# Nanobody substitutions at the helix and strand of a UspA domain

## The target and its site

The target was a UspA domain-containing protein from Liquorilactobacillus vini, possibly represented by just one of its domains.

Target sequence: MMKENQPPQLLVCLSNSASNRQTLRLAADLAAGRQAKLSGIYISQSSTLVNDPGLLANFRLAEDLGMKITILYGTDRVHLLSEYAKQKKITTLIYERGYLKG

The site comprised a helix face bearing L55, L56, F59, R60, E63 and D64, a strand running from I69 to Y73, and nearby residues including Y42, L49 and K68. The binder was a nanobody, numbered sequentially along its chain rather than by an antibody scheme.

Starting design: QVQLVESGGGSVQAGGSLRLSCAASGSTSSNYNMGWFRQAPGKEREGVAALIPILGLTYYANSVKGRFTVSLDNAKNTVYLQMNSLKPEDTALYYCAATRHFYSDALNPDGYDYWGQGTQVTVSA

Predicted starting complex, target first:
């Protein structure tokens, strides 16, 4: 009887920074090398309508890299991320330096 | 999870105006990407307008650009579709829809997870 392993579940955090693009590309390379599932998350702390071309560019890049992107709202980024990762059984969390301090 | 209820549909003569409302409950509508869709008898459901609040973006089908406007009232947790200069070909069942996911094709119904029951708009010549 053979036991099937679930593929690793990688989650990458999106931001509006230009350095986020490097993080997204590295996450995609890592997922490909591990044959892992890759998804993206953006946690918004604002409900106001604000045109943010940098954020849109990062969303489109993540989509082009094959990520399904989930948007959550809240002020406690670490808590929201932790609960989401637990619910989705994320095995690896990928984020740029300083993301969790915000 | 969000629940959506449309209202404001009705009958109007060509050239008239209607405003559809989509009341959201169970969650805040600004936490979702929102869309308006329509389906005429014998046709596939098509995207009409969409709103991505966290990016400040709106989208419109070419057939409604300049005539329809989508907007969000955060205080009332309600999304609106203002429909001006209505034409008989606008006659359809109109649906409000929501998703927590980002897709570049915001007018594709396949990207939406939550749907209202629909409200009928009938435009007579």
């Amino acid at each position: 009887m053979m036991k099937e392993n679930q593929p690793p579940q990688l989650l990458v955090c999106l931001s509006n920074s230009a350095s986020n693009r490097q993080t997204l590309r590295l996450a995609a390379d890592l997922a490909a090398g591990r044959q892992a599932k890759l998804s993206g998350i953006y946690i918004s702390q604002s409900s106001t309508l604000v045109n943010d071309p940098g954020l849109l560019a990062n969303f489109r890049l993540a989509e082009d890299l094959g990520m399904k992107i989930t948007i959550l709202y809240g002020t406690d980024r670490v808590h929201l991320l932790s609960e989401y990762a637990k619910q989705k059984k994320i095995t690896t969390l990928i984020y740029e330096r300083g993301y969790l301090k915000g | 999870q969000v629940q959506l209820v449309e209202s404001g549909g009705g009958s109007v003569q060509a050239g008239g105006s209607l405003r559809l409302s989509c009341a959201a409950s169970g969650s805040t509508s600004s936490n979702y990407n929102m869309g308006w869709f329509r389906q005429a008898p014998g046709k596939e459901r098509e995207g009409v307008a969409a709103l991505i609040p966290i990016l400040g973006l709106t989208y419109y089908a070419n057939s409604v650009k300049g005539r329809f406007t989508v907007s969000l009232d955060n205080a009332k947790n309600t999304v609106y579709l203002q429909m001006n200069s209505l034409k008989p070909e606008d006659t359809a069942l109109y649906y409000c829809a929501a998703t927590r996911h980002f897709y570049s094709d915001a007018l594709n119904p396949d990207g939406y997870d939550y749907w209202g029951q629909g409200t009928q708009v009938t435009v007579s010549a």

All structures and binding outcomes here were computed, not measured. Each round altered the working design, meaning the best so far, and was compared with it.

## CDR3 and its neighbouring loops

Round 1 introduced Y103->T + S104->M + L107->V in CDR3. Binder Y103 had grazed target E63 and K68, S104 had hydrogen-bonded to E63, and L107 had no steady contact. The combination was predicted to be strongly detrimental to binding and was dropped. Binder T103 hydrogen-bonded to target E63, while M104 kept a backbone bond to it and packed against L56, R60 and E63. However, binder H101 lost its packing on target K68 and its hydrogen bond to T70, which may have outweighed the gains.

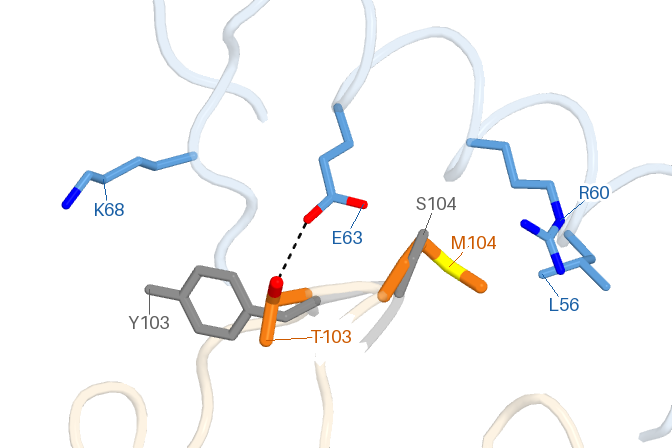
S104->M and Y103->T near target L56, R60, E63 and K68, with old side chains gray, new ones orange and target residues blue. Each close-up shows one of several predicted models, with close polar atoms joined by dashes; the description keeps to bonds found in a majority of the models.

Round 2 made T28->N + N31->T + F102->W. In CDR1, T28 had no steady contact and N31 lay against target Y73. Binder F102 had packed on target L56, F59 and I69, with a backbone bond to I69. The model expected binding to fall, so the starting design was retained. Binder T31 still met target Y73, and W102 kept F59 and I69 while exchanging L56 for R60 and E63. The binder's H101 again lost its bond to target T70, a possible cause that could not be assigned to one substitution.

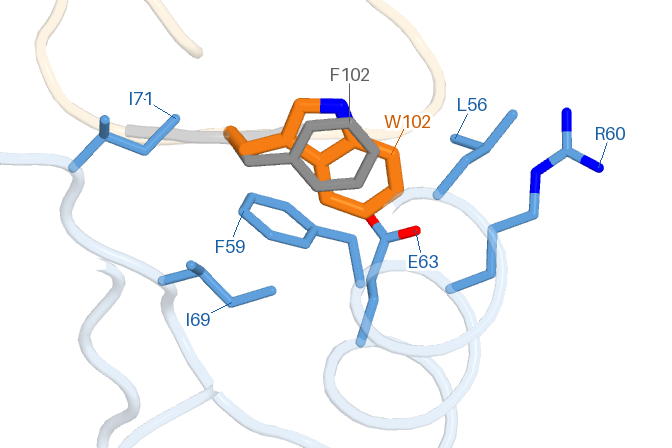
F102->W beside target L56, F59, R60, E63 and I69.

Round 3 combined I54->E + F102->R. Binder I54, in CDR2, had rested on target Y42, F59 and I71, sharing F59 with binder F102. The variant was predicted to bind far more loosely and was discarded. It could not be placed reliably on the target, plausibly because charged groups are costly to bury against a hydrophobic surface.

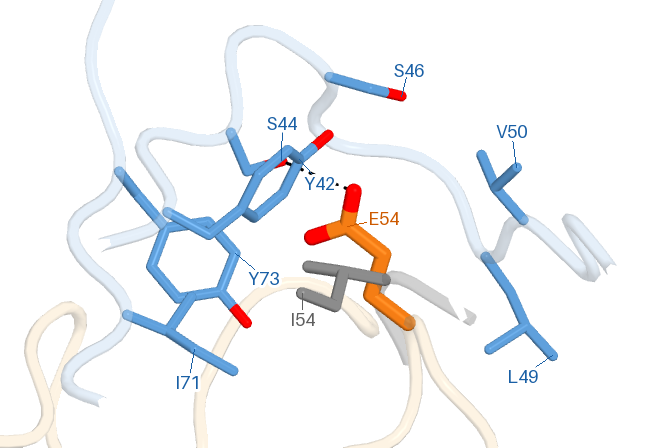
I54->E among target Y42, L49, V50, I71 and Y73.

Round 4 paired L57->T + F102->W. Binder L57 had covered target L56, which binder F102 also touched along with F59 and I69. Predicted affinity was sharply down, and the pair was set aside. No dependable binding arrangement emerged. Since tryptophan had lost contact with target L56 in round 2, shortening binder L57 as well may have left that leucine poorly covered.

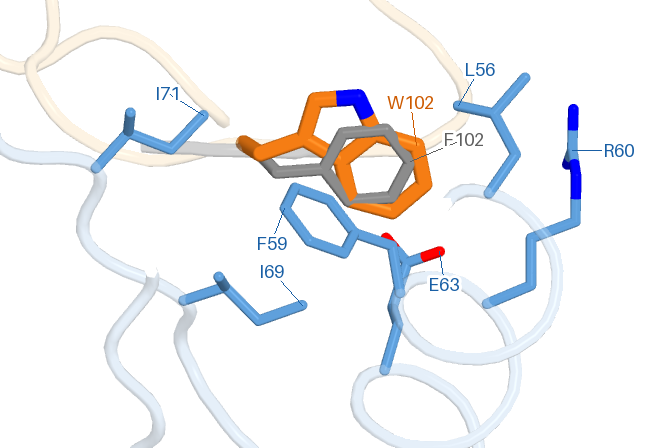
F102->W shown with target L56, F59, E63 and I69.

## The helix face

Round 5 introduced I54->L + S104->R, replacing the binder isoleucine on target Y42, F59 and I71 and the serine bonded to target E63. The pair was judged likely to benefit binding and entered the working design. Binder L54 kept the isoleucine's partners and also reached target L49 and L55. Binder R104 formed salt bridges with target E63 and D64 and hydrogen-bonded to the backbone of R60, despite lying near that residue's positive charge. Fuller hydrophobic packing and charge pairing could each have contributed.

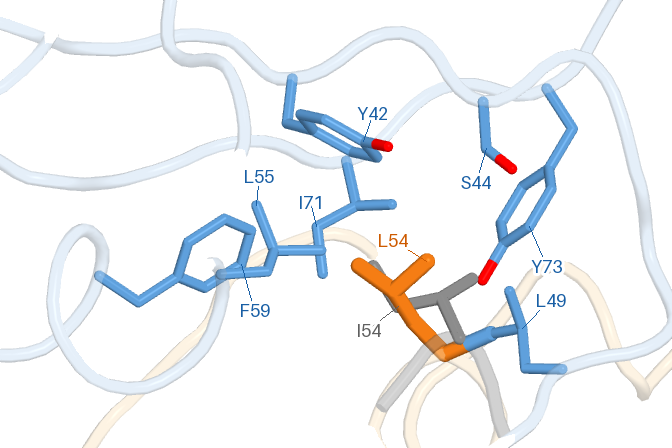
I54->L among target Y42, L49, L55, F59 and I71.

Round 6 made N31->R + F102->W. Binder N31 lay on target Y73, while F102 now packed on target F59 and I69. Binding was expected to fall, and neither substitution was kept. Binder R31 stayed on target Y73, and W102 added R60 and E63 while preserving the backbone bond to I69. These contacts did not explain the decline.

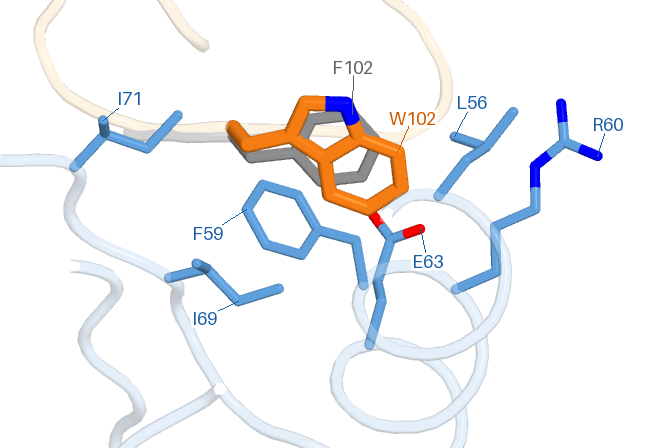
F102->W near target F59, R60, E63 and I69.

## The strand edge

Round 7 combined H101->L + F102->W. Binder H101 had packed on target K68 and T70 and hydrogen-bonded to T70, next to F102 on target F59 and I69. The modelled binder held the target much more loosely and was not pursued. Its position on the target was uncertain. A leucine side chain cannot hydrogen-bond, so it may have deprived CDR3 of a polar anchor on the strand.

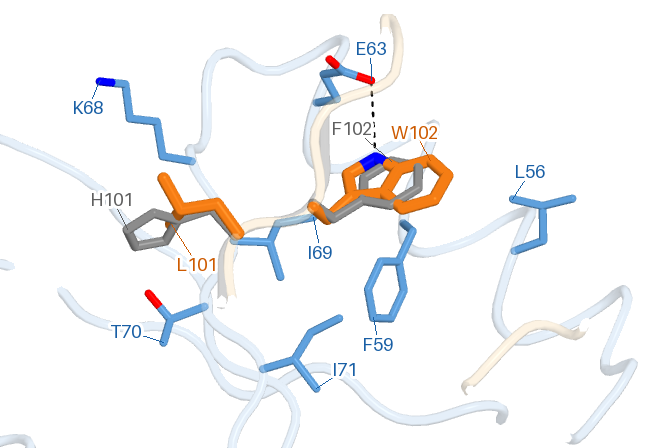
F102->W and H101->L beside target F59, K68, I69 and T70.

Round 8 paired N31->R + H101->L, altering the binder's contacts with target Y73 and with K68 and T70. Computed affinity dropped steeply, leaving the working design unchanged. Again there was no reliable complex. The recurrence with F102 intact cast suspicion on the loss of the histidine, although that change was never tested alone.

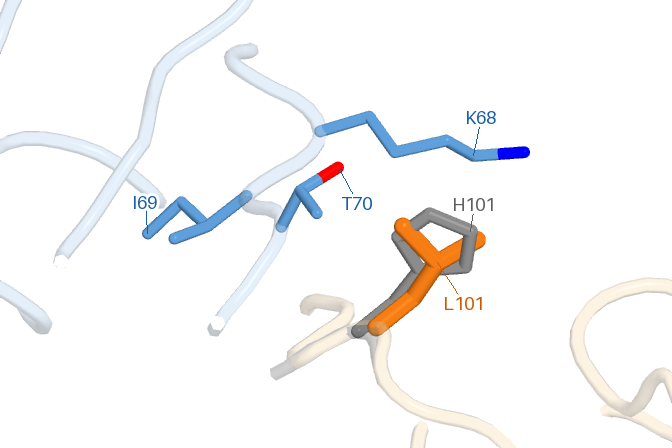
H101->L beside target K68, I69 and T70.

Round 9 introduced N33->K + F102->L. Binder N33, in CDR1, had only brushed target I71, whereas F102 sat on target F59 and I69. The pair was predicted to harm binding severely and was dropped. The model found no convincing placement. Leucine may have been a poor replacement for the aromatic ring, or lysine may have brought an unwelcome charge near target I71.

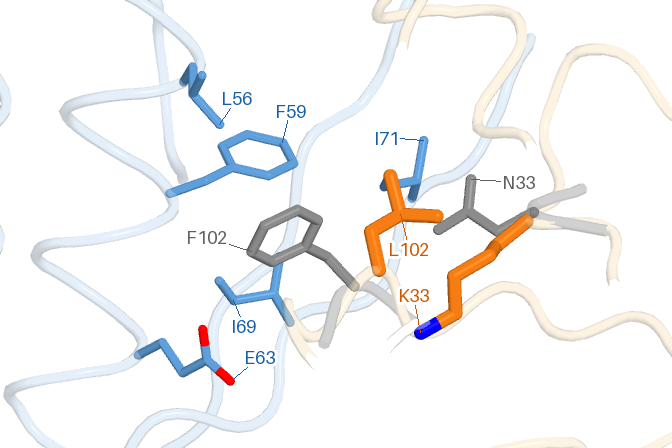
F102->L and N33->K, laid onto the earlier design's pose, with target F59, I69 and I71.

## The hydrophobic patch under CDR2

Round 10 made L54->F + F102->L. Binder L54 had nestled among target Y42, L49, L55, F59 and I71, and F102 had met F59 and I69. The model expected a large fall in binding, and the variant was discarded. No trustworthy pose was obtained. Both positions stayed hydrophobic, suggesting that shape mattered too, though the substitution shared with round 9 could have been responsible by itself.

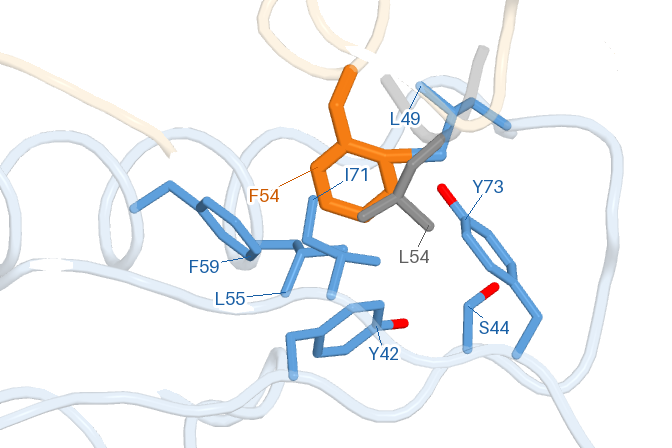
L54->F among target Y42, L49, L55, F59 and I71.

Round 11 combined L54->V + R100->I. Binder L54 occupied the same patch, and R100 made a backbone-to-backbone hydrogen bond with target I71. The variant was predicted to bind far less tightly and was not retained. Binder I100 kept the backbone bond and packed on target T70, but V54 reached only Y42 and I71. Elsewhere, binder L55 gained target F59, and binder N74 bonded to the backbone of target S47. Valine was probably too short to fill the patch, although losing the arginine may also have mattered.

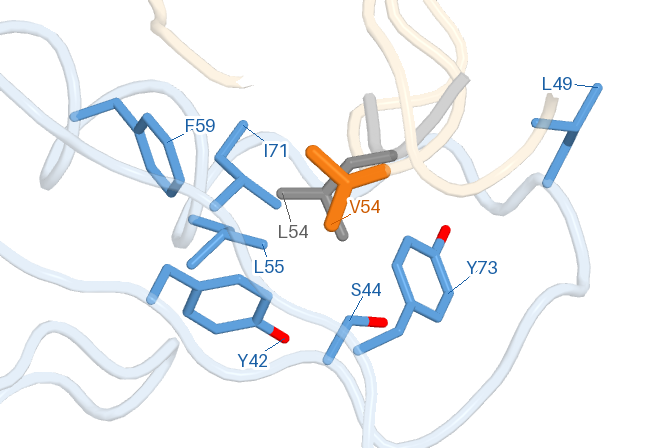
L54->V with target Y42, L49, L55, F59 and I71.

Round 12 paired L54->R + H101->I, replacing the binder leucine in the patch and the histidine bonded to target T70. Modelled affinity was far lower, and the working design stood. The variant had no well-defined pose. It put a charge against a nonpolar surface and removed a hydrogen-bonding side chain, either of which might have sufficed.

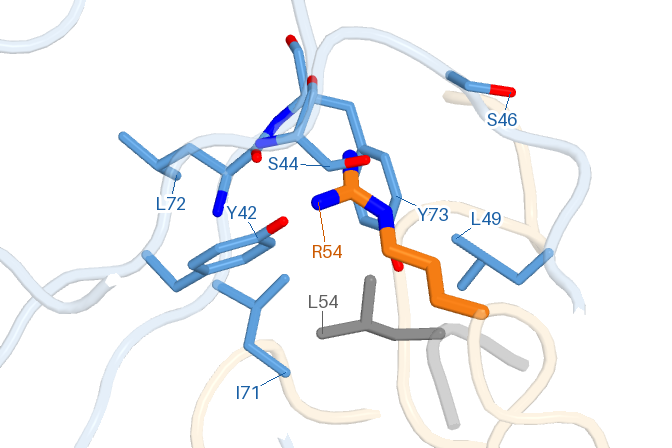
L54->R, laid onto the earlier design's pose, near target Y42, L49, I71 and Y73.

Round 13 introduced S30->R + L54->R + Y103->T. Binder S30 had lightly touched target S47 and Y73, L54 had filled the patch, and Y103 had skimmed target E63 and K68. The set was predicted to be very damaging to binding and was dropped. Its placement was again uncertain. Arginine at binder position 54 was the likeliest cause, as the other replaced residues had made only marginal contact.

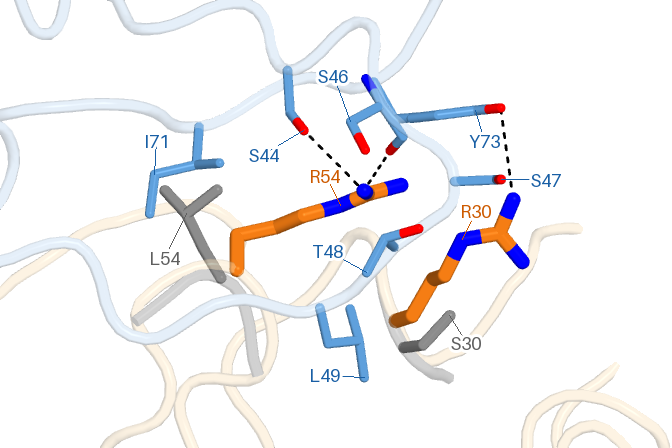
L54->R and S30->R near target S47, L49, I71 and Y73.

## CDR3 and the rim of the site

Round 14 made F102->W + Y103->S + G111->L. Binder F102 lay on target F59 and I69, Y103 was at the fringe of E63 and K68, and G111 had no steady contact. The model expected binding to rise, and all three substitutions were carried forward. Binder W102 extended to target R60 and E63, S103 hydrogen-bonded to E63, and binder L55 gained target F59. Binder L111 made no lasting contact. Tryptophan had made the same contacts in round 6, so any benefit apparently depended on context, perhaps on having a smaller neighbour at position 103.

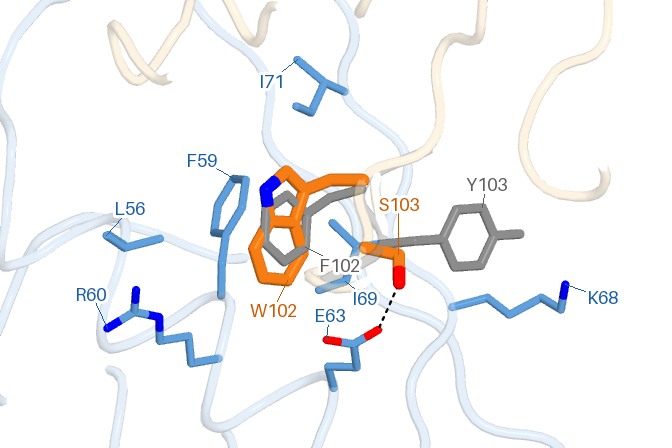
F102->W and Y103->S near target F59, R60, E63, K68 and I69.

Round 15 combined N31->R + I52->V. Binder N31 rested on target Y73, and I52, in CDR2, had no steady contact. The variant was predicted to bind more tightly and became the working design. Binder R31 still packed on target Y73 and V52 stayed clear of the target, so the contacts did not account for the gain. Arginine can lie favorably across an aromatic ring, but it had also appeared in the weaker predictions of rounds 6 and 8.

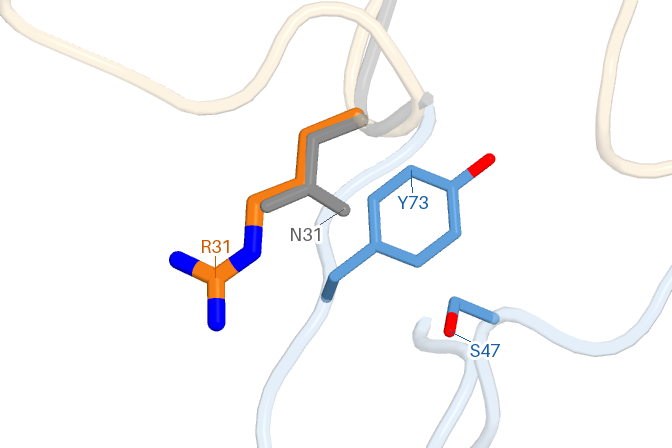
N31->R beside target S47 and Y73.

Round 16 introduced R31->W + N33->D + L55->Q. Binder R31 had packed on target Y73, N33 had grazed target I71, and binder L55 had covered target L55, L56 and F59. Predicted affinity fell sharply, and the substitutions were not kept. Binder W31 remained on target Y73, D33 made no steady contact, and Q55 retained only target L56. Although binder W102 gained target I71, binder L54 lost target L55 and binder L57 lost target L56. The polar glutamine probably loosened the hydrophobic packing of CDR2 on the helix.

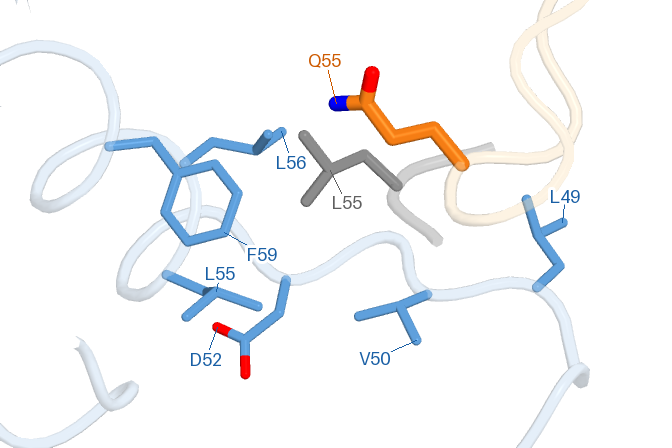
L55->Q near target L49, L55, L56 and F59.

## The resulting complex

The best design was that of round 15, carrying N31->R + I52->V + I54->L + F102->W + Y103->S + S104->R + G111->L. It was predicted to bind far better than the starting design, with a confidently modelled interface.

Final design: QVQLVESGGGSVQAGGSLRLSCAASGSTSSRYNMGWFRQAPGKEREGVAALVPLLGLTYYANSVKGRFTVSLDNAKNTVYLQMNSLKPEDTALYYCAATRHWSRDALNPDLYDYWGQGTQVTVSA

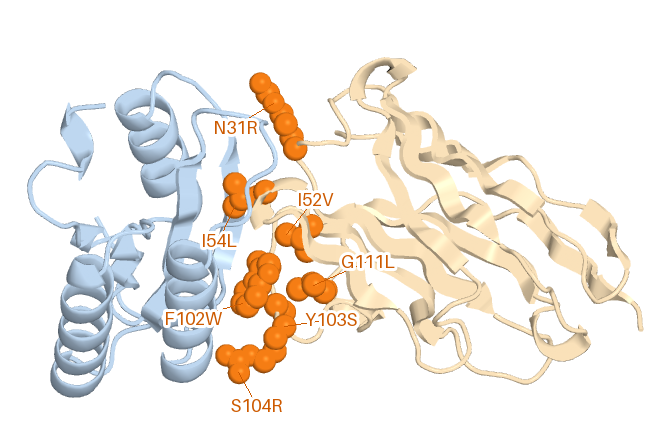
The whole final complex, with the target pale blue, the binder pale orange and side chains that differ from the start as orange spheres.

## What the target wants from a binder

The predictions favored hydrophobic CDR2 side chains, with leucines at binder positions 54, 55 and 57 covering target Y42, L55, L56, F59 and I71. Along the strand, they favored backbone bonds from binder positions 100 and 102 to target I71 and I69, with histidine at 101 bonding to T70. Position 102 was best served by an aromatic ring on target F59, with tryptophan favored only in a design that also carried S103 and L111. The acidic end of the helix suited a small hydrogen-bonding residue at binder position 103 and an arginine at 104 pairing with target E63 and D64. The best design also laid binder R31 on target Y73, though its contribution was unclear.

The predictions disfavored variants with a charged, shorter or aromatic residue at binder position 54, polar residues at 55 or 57, aliphatic residues at 101, or leucine or arginine at 102. Because substitutions always came in groups, these preferences were inferred from combinations and were not established for any single residue.